Fitting a minibinder to the strands of a DUF6916 protein

How does a small protein hold on to a set of beta strands where greasy and aromatic side chains are mixed with lysines, threonines and amides? It has to cover the nonpolar parts while offering hydrogen bonds to the polar groups it takes away from water. That is the problem posed by this site on a DUF6916 domain-containing protein from an unclassified Sphingomonas.

The target sequence, which may be one domain of the protein: MLDRMLTYEEFEPHVGTDFTVVHAGDTPIILNLLEATALKKFGGEDSRAPFGLLFQSSYQDVIPQQLFTLQHDAMGKLGIFLVPTAQNATGTQYYATFN

The starting binder, 87 residues long: GRKIYHYAVIVKNEKEAEKILKKLGIKENELGEMEMTAEELEKLLGKRIEELIKKLKKKSRFKVFFSARRNKQNGTLTVFIQAEEEN

Predicted structure:
Amino acid sequence: MLDRMLTYEEFEPHVGTDFTVVHAGDTPIILNLLEATALKKFGGEDSRAPFGLLFQSSYQDVIPQQLFTLQHDAMGKLGIFLVPTAQNATGTQYYATFN
Amino acid sequence: GRKIYHYAVIVKNEKEAEKILKKLGIKENELGEMEMTAEELEKLLGKRIEELIKKLKKKSRFKVFFSARRNKQNGTLTVFIQAEEEN
């Protein structure tokens, strides 16, 4: 499950929905998928179109960049490398890129 | 399959961010691709990627993807690096 090729089209219908971090700890960490963004690639288009995902958490502590295991009601269990990129009044935001 | 390594660096200084984008030959929200060894990658980005370099096999070649995103809230540039080991 963690190794399958993920596409922009798989995530786009789920913008606005919650993903749960499975990595342990007593407090559940919820990541809301705020945006899915297609990236521009120059050259041939022989592989998956690149894209990025912006997640908003309500957790103010910054979790260092790493591979997160996420659970989603529709998409199941996913391995996504997330990078903390900003904080706002709601919590820390994370970004992932898929190339 | 092949091993894939992910890393990101956050660049707060605007002049340094511009230099990095120029060195990588990409603009914000563009994907760049290069083929290189760990030594060549270290020479390209220096000490800011030391933790990534420690994980890479010295003798392997990698397909390396670069992208960059500017955070509108704090103005910093995040440079995303994905290195895929080649057989």

Every structure and every effect on binding described here is a computed prediction, not a measurement. Each mutant is made from the best design so far and compared with it, and its mutations carry forward only if it comes out ahead.

What does G32R do in the binder's second strand, where the glycine has no steady contact with the target?

Prediction: The mutant comes out ahead, and G32R is kept. The arginine only grazes target F42, but neighboring binder E33 gains a backbone hydrogen bond with F42 and contacts with target K41 and G44. Replacing a flexible glycine may steady the strand for pairing.

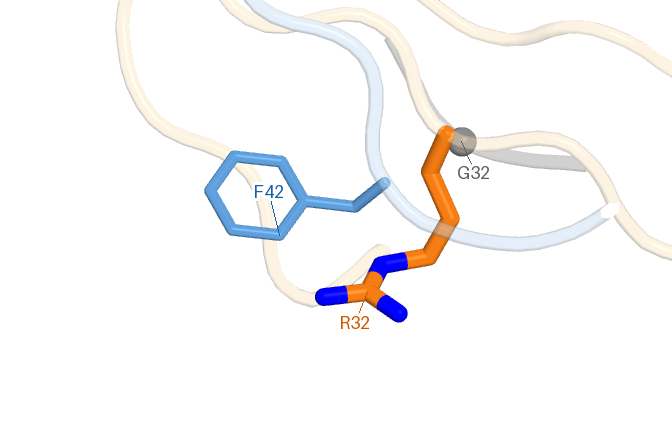
G32R beside target F42, with the old side chain gray, the new one orange and target residues blue. Only one of the repeated predictions is pictured each time, with dashes for its possible hydrogen bonds; the text goes by what most predictions agree on, which may be fewer bonds.

Binder F80, in the fourth strand, rests against target V83, Y95 and T97. How does F80L fare?

Prediction: It is tolerated, without gain. Leucine retains only the Y95 contact. Binder S67 gains a hydrogen bond to target T97 and binder R69 reaches target L54, which may offset the lost ring.

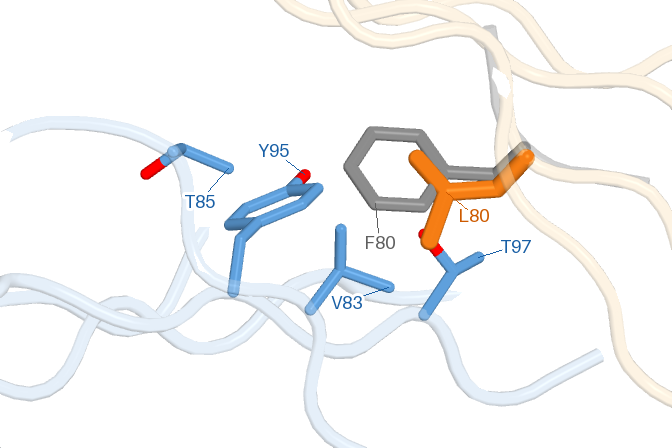
F80L with target V83, T85, Y95 and T97.

In the second strand, binder L31 pairs its backbone with target K40 and F42 and touches K41, P50 and N99. What happens with L31W?

Prediction: The modelled interaction gets weaker. Tryptophan keeps the backbone bonds and reaches target L39 but leaves N99, while binder E33 loses its salt bridge to target K41. The bulky ring probably disturbs its neighbors.

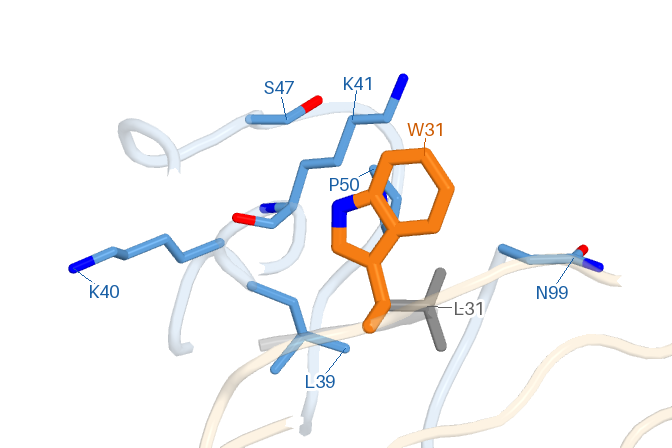
L31W among target L39, K40, K41, P50 and N99.

What about H6Q, in the first strand, where the histidine lies against target F81?

Prediction: This mutant scores above the best design so far and replaces it. Glutamine touches the same F81, so the contacts do not explain the gain.

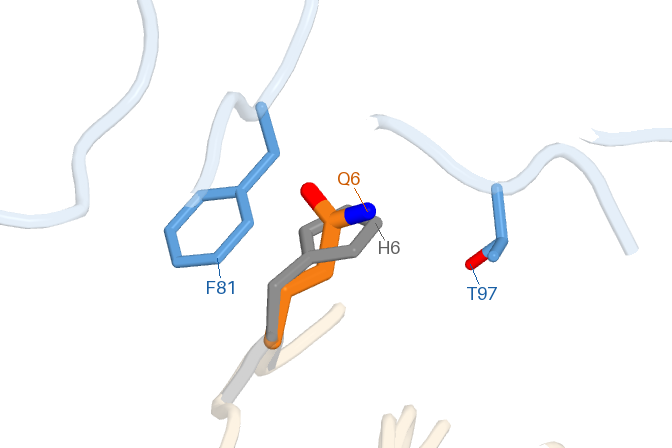
H6Q with target F81 and T97.

Binder Q73 sits in a loop, just brushing target N88 and Q93. What does Q73E change?

Prediction: The modelled interaction gets stronger, and Q73E is kept. Glutamate hydrogen-bonds to target N88 and settles against A86 and Q93, while binder N71 gains a hydrogen bond to target T85. The loop as a whole seems better seated.

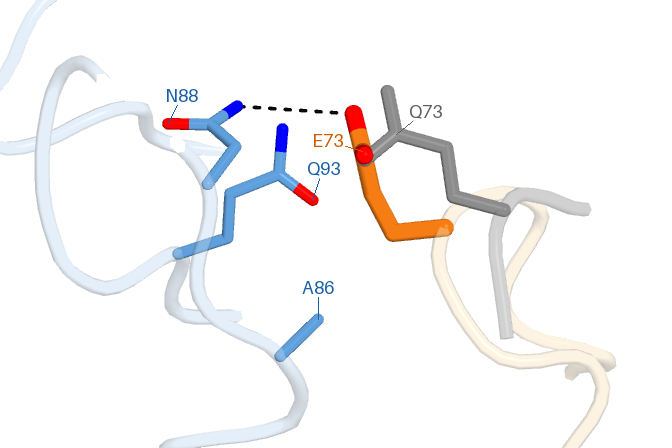
Q73E near target A86, N88 and Q93.

Binder N29, in the second strand, touches target L39 and pairs its backbone with K40. Does N29D matter?

Prediction: The mutant comes out about level. Aspartate makes the same contacts, plausibly because it is similar in size and the hydrogen bond belongs to the backbone.

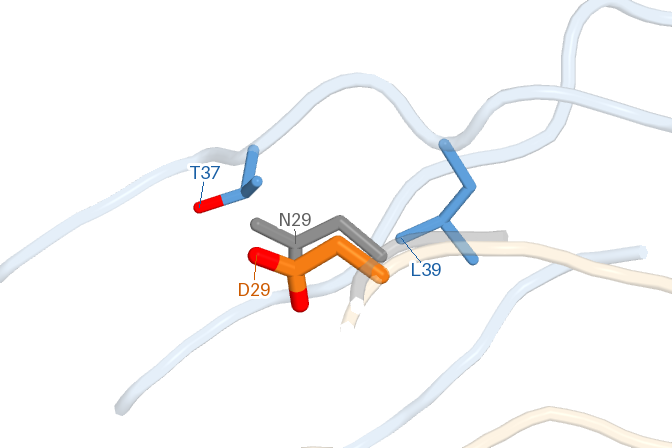
N29D beside target T37 and L39.

What if L31S, S67I and R69Y come together? L31 lies along target K40 to F42 and touches P50 and N99. In the binder's third strand, S67 skims target L39 and T97, and R69 leans on target Y95.

Prediction: The trio is tolerated but not kept. Serine hydrogen-bonds to target N99 but loses the backbone bond to F42, isoleucine sits more fully on L39 and T97, and tyrosine covers T85 and Y95. Binder E33 and E73 give up some contacts, so gains and losses may cancel.

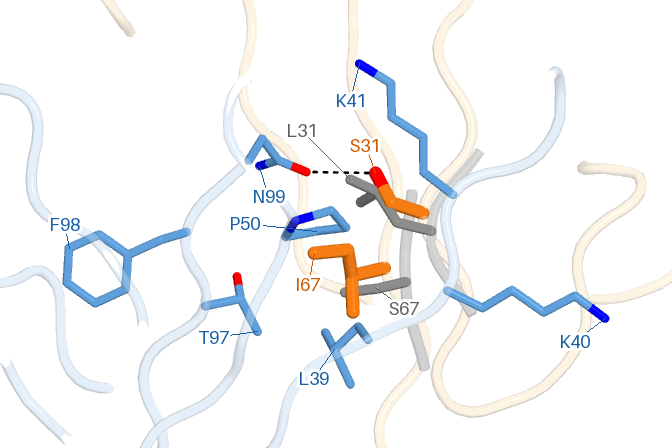
L31S and S67I with target L39, K40, K41, P50, T97 and N99.

And S67I alone, replacing that light touch on target L39 and T97?

Prediction: Again there is little change. Isoleucine makes fuller contact with both, but binder E33 loses its hold on target K41, F42 and G44, perhaps offsetting the added packing.

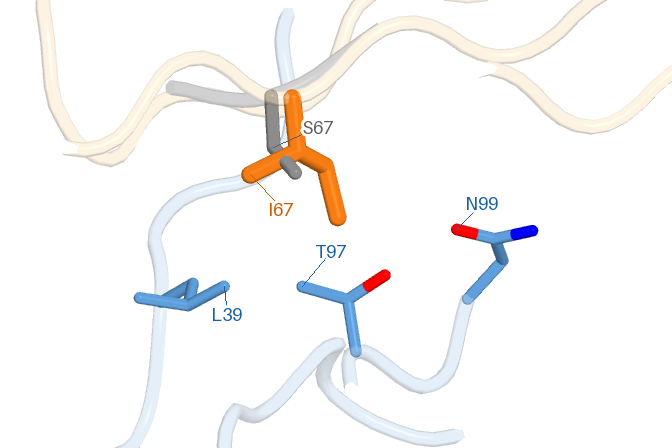
S67I near target L39, T97 and N99.

How do Q6L, A8M and R69Q work together? Q6 touches target F81 and R69 touches target Y95, while A8, in the first strand, meets target V83 and hydrogen-bonds through its backbone to target Q65.

Prediction: The mutant falls far behind. The F81, V83 and Y95 contacts survive, and the new glutamine hydrogen-bonds to Y95, but binder positions 7 and 8 both lose target Q65. Methionine may be too large and push the first strand away, although no mutant isolates it.

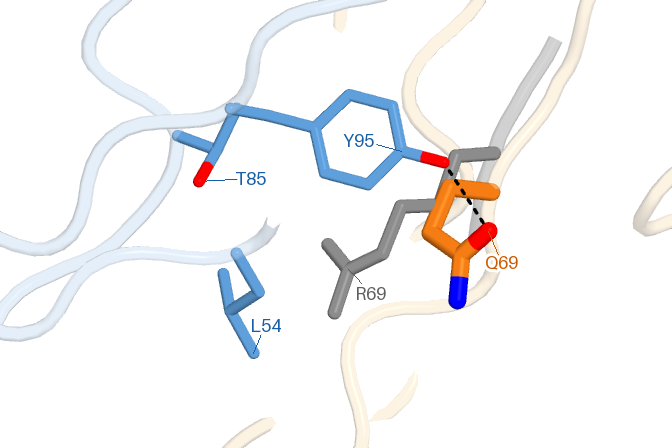
R69Q with target L54, T85 and Y95.

Binder I4, in the first strand, makes no lasting contact with the target. What follows from I4V?

Prediction: The modelled interaction is about the same. Valine also stays clear of the target, which probably makes this small trim unimportant.

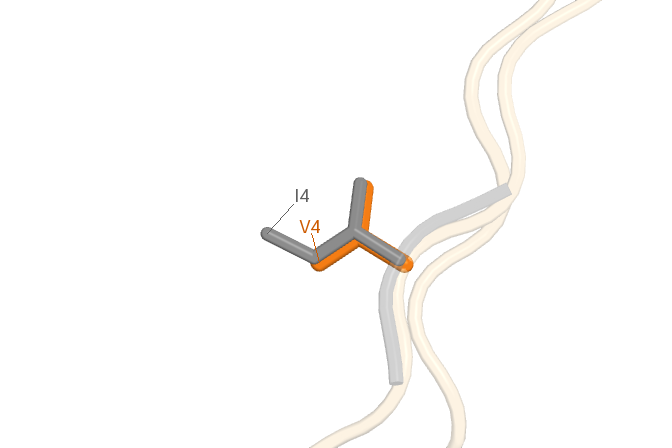
I4V, with no target residue near enough to draw.

What comes of combining N29D, R69Y and T76I? N29 meets target L39 and K40, R69 meets target Y95, and T76, in the fourth strand, grazes target T85.

Prediction: The combination is advantageous, and all three mutations carry forward. Aspartate keeps the old contacts, tyrosine spans target T85 and Y95, and isoleucine has no steady partner. Binder N71 and E73 trade some earlier contacts for hydrogen bonds to target Q93. The broad tyrosine ring may help, but R69Y also appeared in a neutral trio, so no single mutation can take the credit.

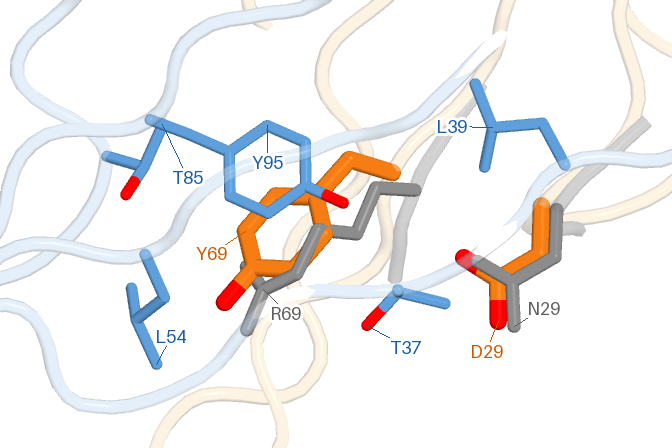
N29D and R69Y with target T37, L39, L54, T85 and Y95.

Binder L31 now touches target K41 and N99 and still pairs with K40 and F42. What does L31S do by itself?

Prediction: It scores about even with the best design so far. Serine preserves the backbone bonds, touches target P50 and hydrogen-bonds to N99, while binder Q82 loses its own bond to N99. One polar partner seems to substitute for another.

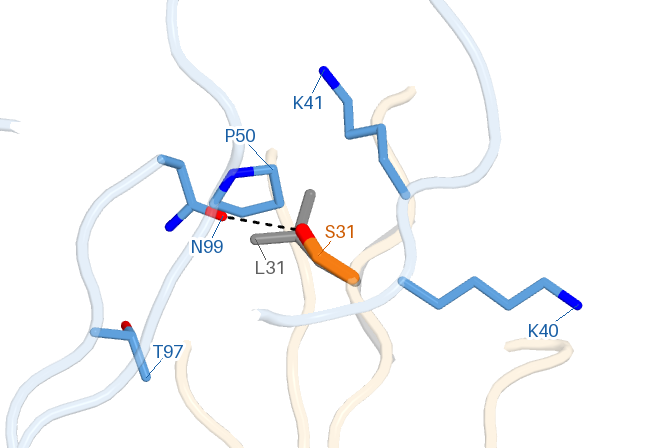
L31S among target K40, K41, P50, T97 and N99.

How does Q82S fare, given that this fourth-strand glutamine hydrogen-bonds to target N99?

Prediction: The mutation is tolerated. The shorter serine hardly reaches N99, but binder S67 gains a hydrogen bond to target T97, possibly compensating.

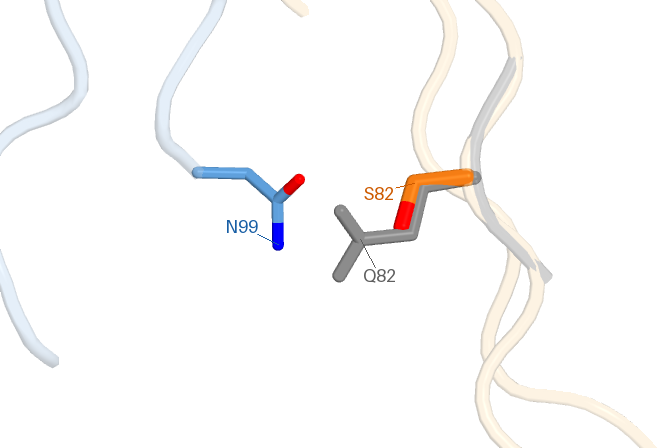
Q82S beside target N99.

In the binder's loop, E73 hydrogen-bonds to target N88 and Q93. What is the effect of E73L?

Prediction: The mutant is neither ahead nor behind. Leucine lies against target A86, N88 and Q93, and binder N71 regains its bond to target T85. Packing can apparently stand in for the polar contacts, so the charge seems dispensable.

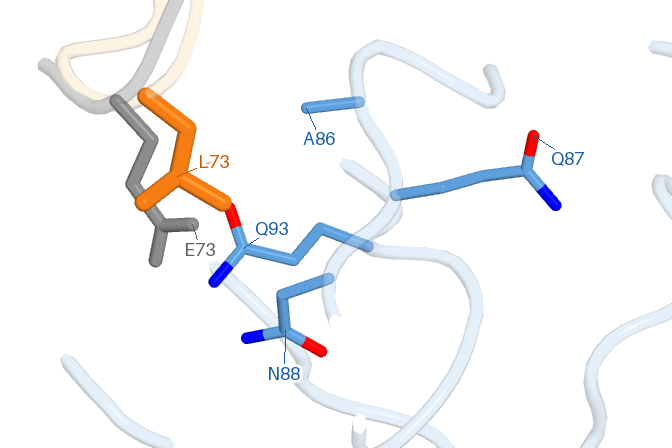
E73L with target A86, Q87, N88 and Q93.

What happens with L31D, which puts a charge where leucine touches target K41 and N99?

Prediction: The modelled interaction holds about steady. Aspartate keeps the backbone pairing, forms a salt bridge with target K41 and hydrogen-bonds to N99, which binder Q82 releases. The cost of shielding a charge from water may cancel those gains.

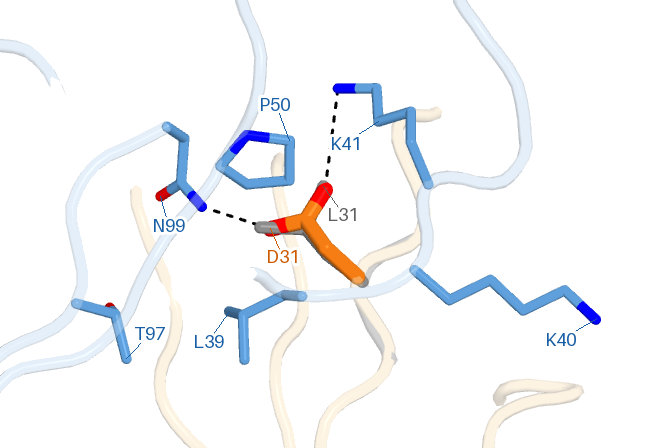
L31D among target L39, K40, K41, P50 and N99.

Binder F65, in the third strand, rests on target N99. Does F65Y make a difference?

Prediction: Very little. Tyrosine keeps that contact, and its hydroxyl appears to find no new partner on the target.

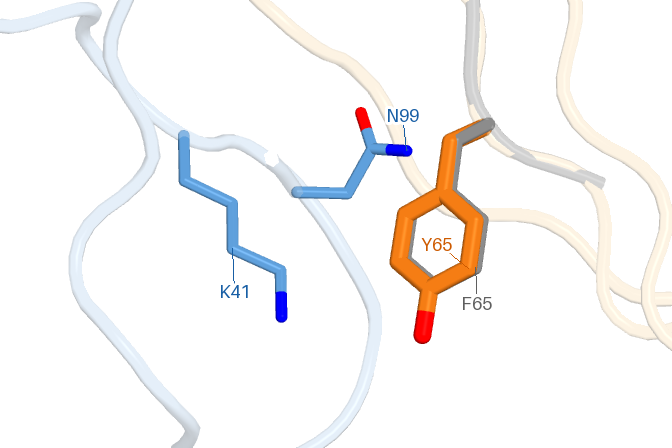
F65Y near target K41 and N99.

Binder N74, in the loop, hydrogen-bonds to the backbone of target T85. What does N74L bring?

Prediction: The mutation is damaging. Leucine touches target A86 but cannot make that bond, and binder E73 loses its bonds to target N88 and Q93. The asparagine probably anchors the loop.

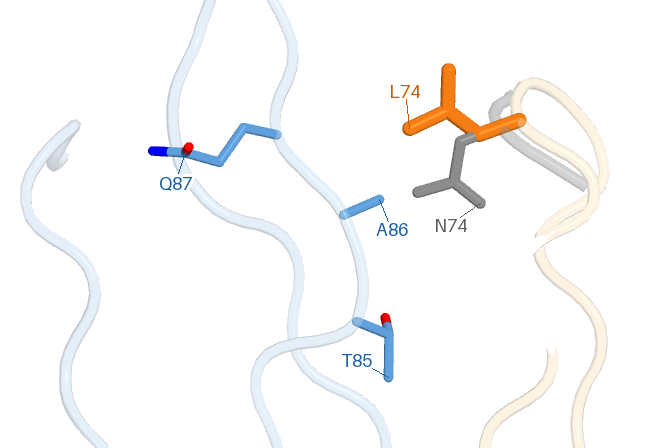
N74L with target T85, A86 and Q87.

The best design overall carries H6Q, N29D, G32R, R69Y, Q73E and T76I. It comes out far ahead of the start in the prediction, and its interface is modelled with confidence.

Its sequence: GRKIYQYAVIVKNEKEAEKILKKLGIKEDELREMEMTAEELEKLLGKRIEELIKKLKKKSRFKVFFSAYRNKENGILTVFIQAEEEN

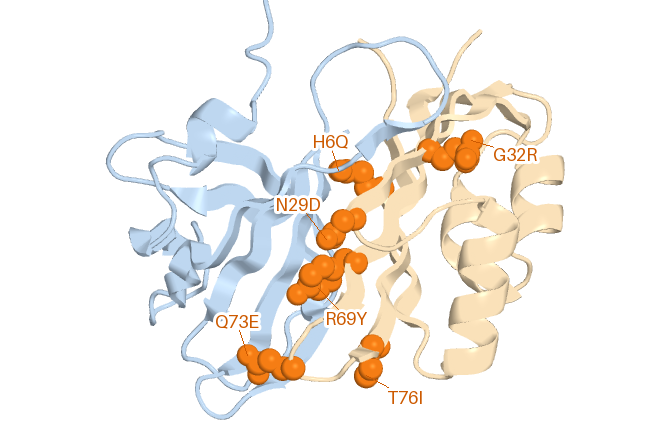
The final complex, with the target pale blue, the binder pale orange and side chains that differ from the start as orange spheres.

So what does this target want? The predictions favor a binder strand, positions 29 to 33, that pairs its backbone with target K40 and F42, with arginine preferred to glycine at 32. Position 29 accepts asparagine or aspartate, and 31 accepts leucine, serine or aspartate. In the binder's first strand, they favor glutamine at 6 against target F81, and probably a small residue at 8, whose backbone bonds to target Q65.

Binder Y69 and F80 cover target V83, T85, Y95 and T97, though leucine also serves at 80. Beside target N99, binder position 65 takes phenylalanine or tyrosine, and 82 takes glutamine or serine. In the binder's loop, the predictions favor asparagine at 74 to hold the target's backbone, with glutamate or leucine at 73. They argue against tryptophan at 31, leucine at 74 and, most strongly, the combination of Q6L, A8M and R69Q.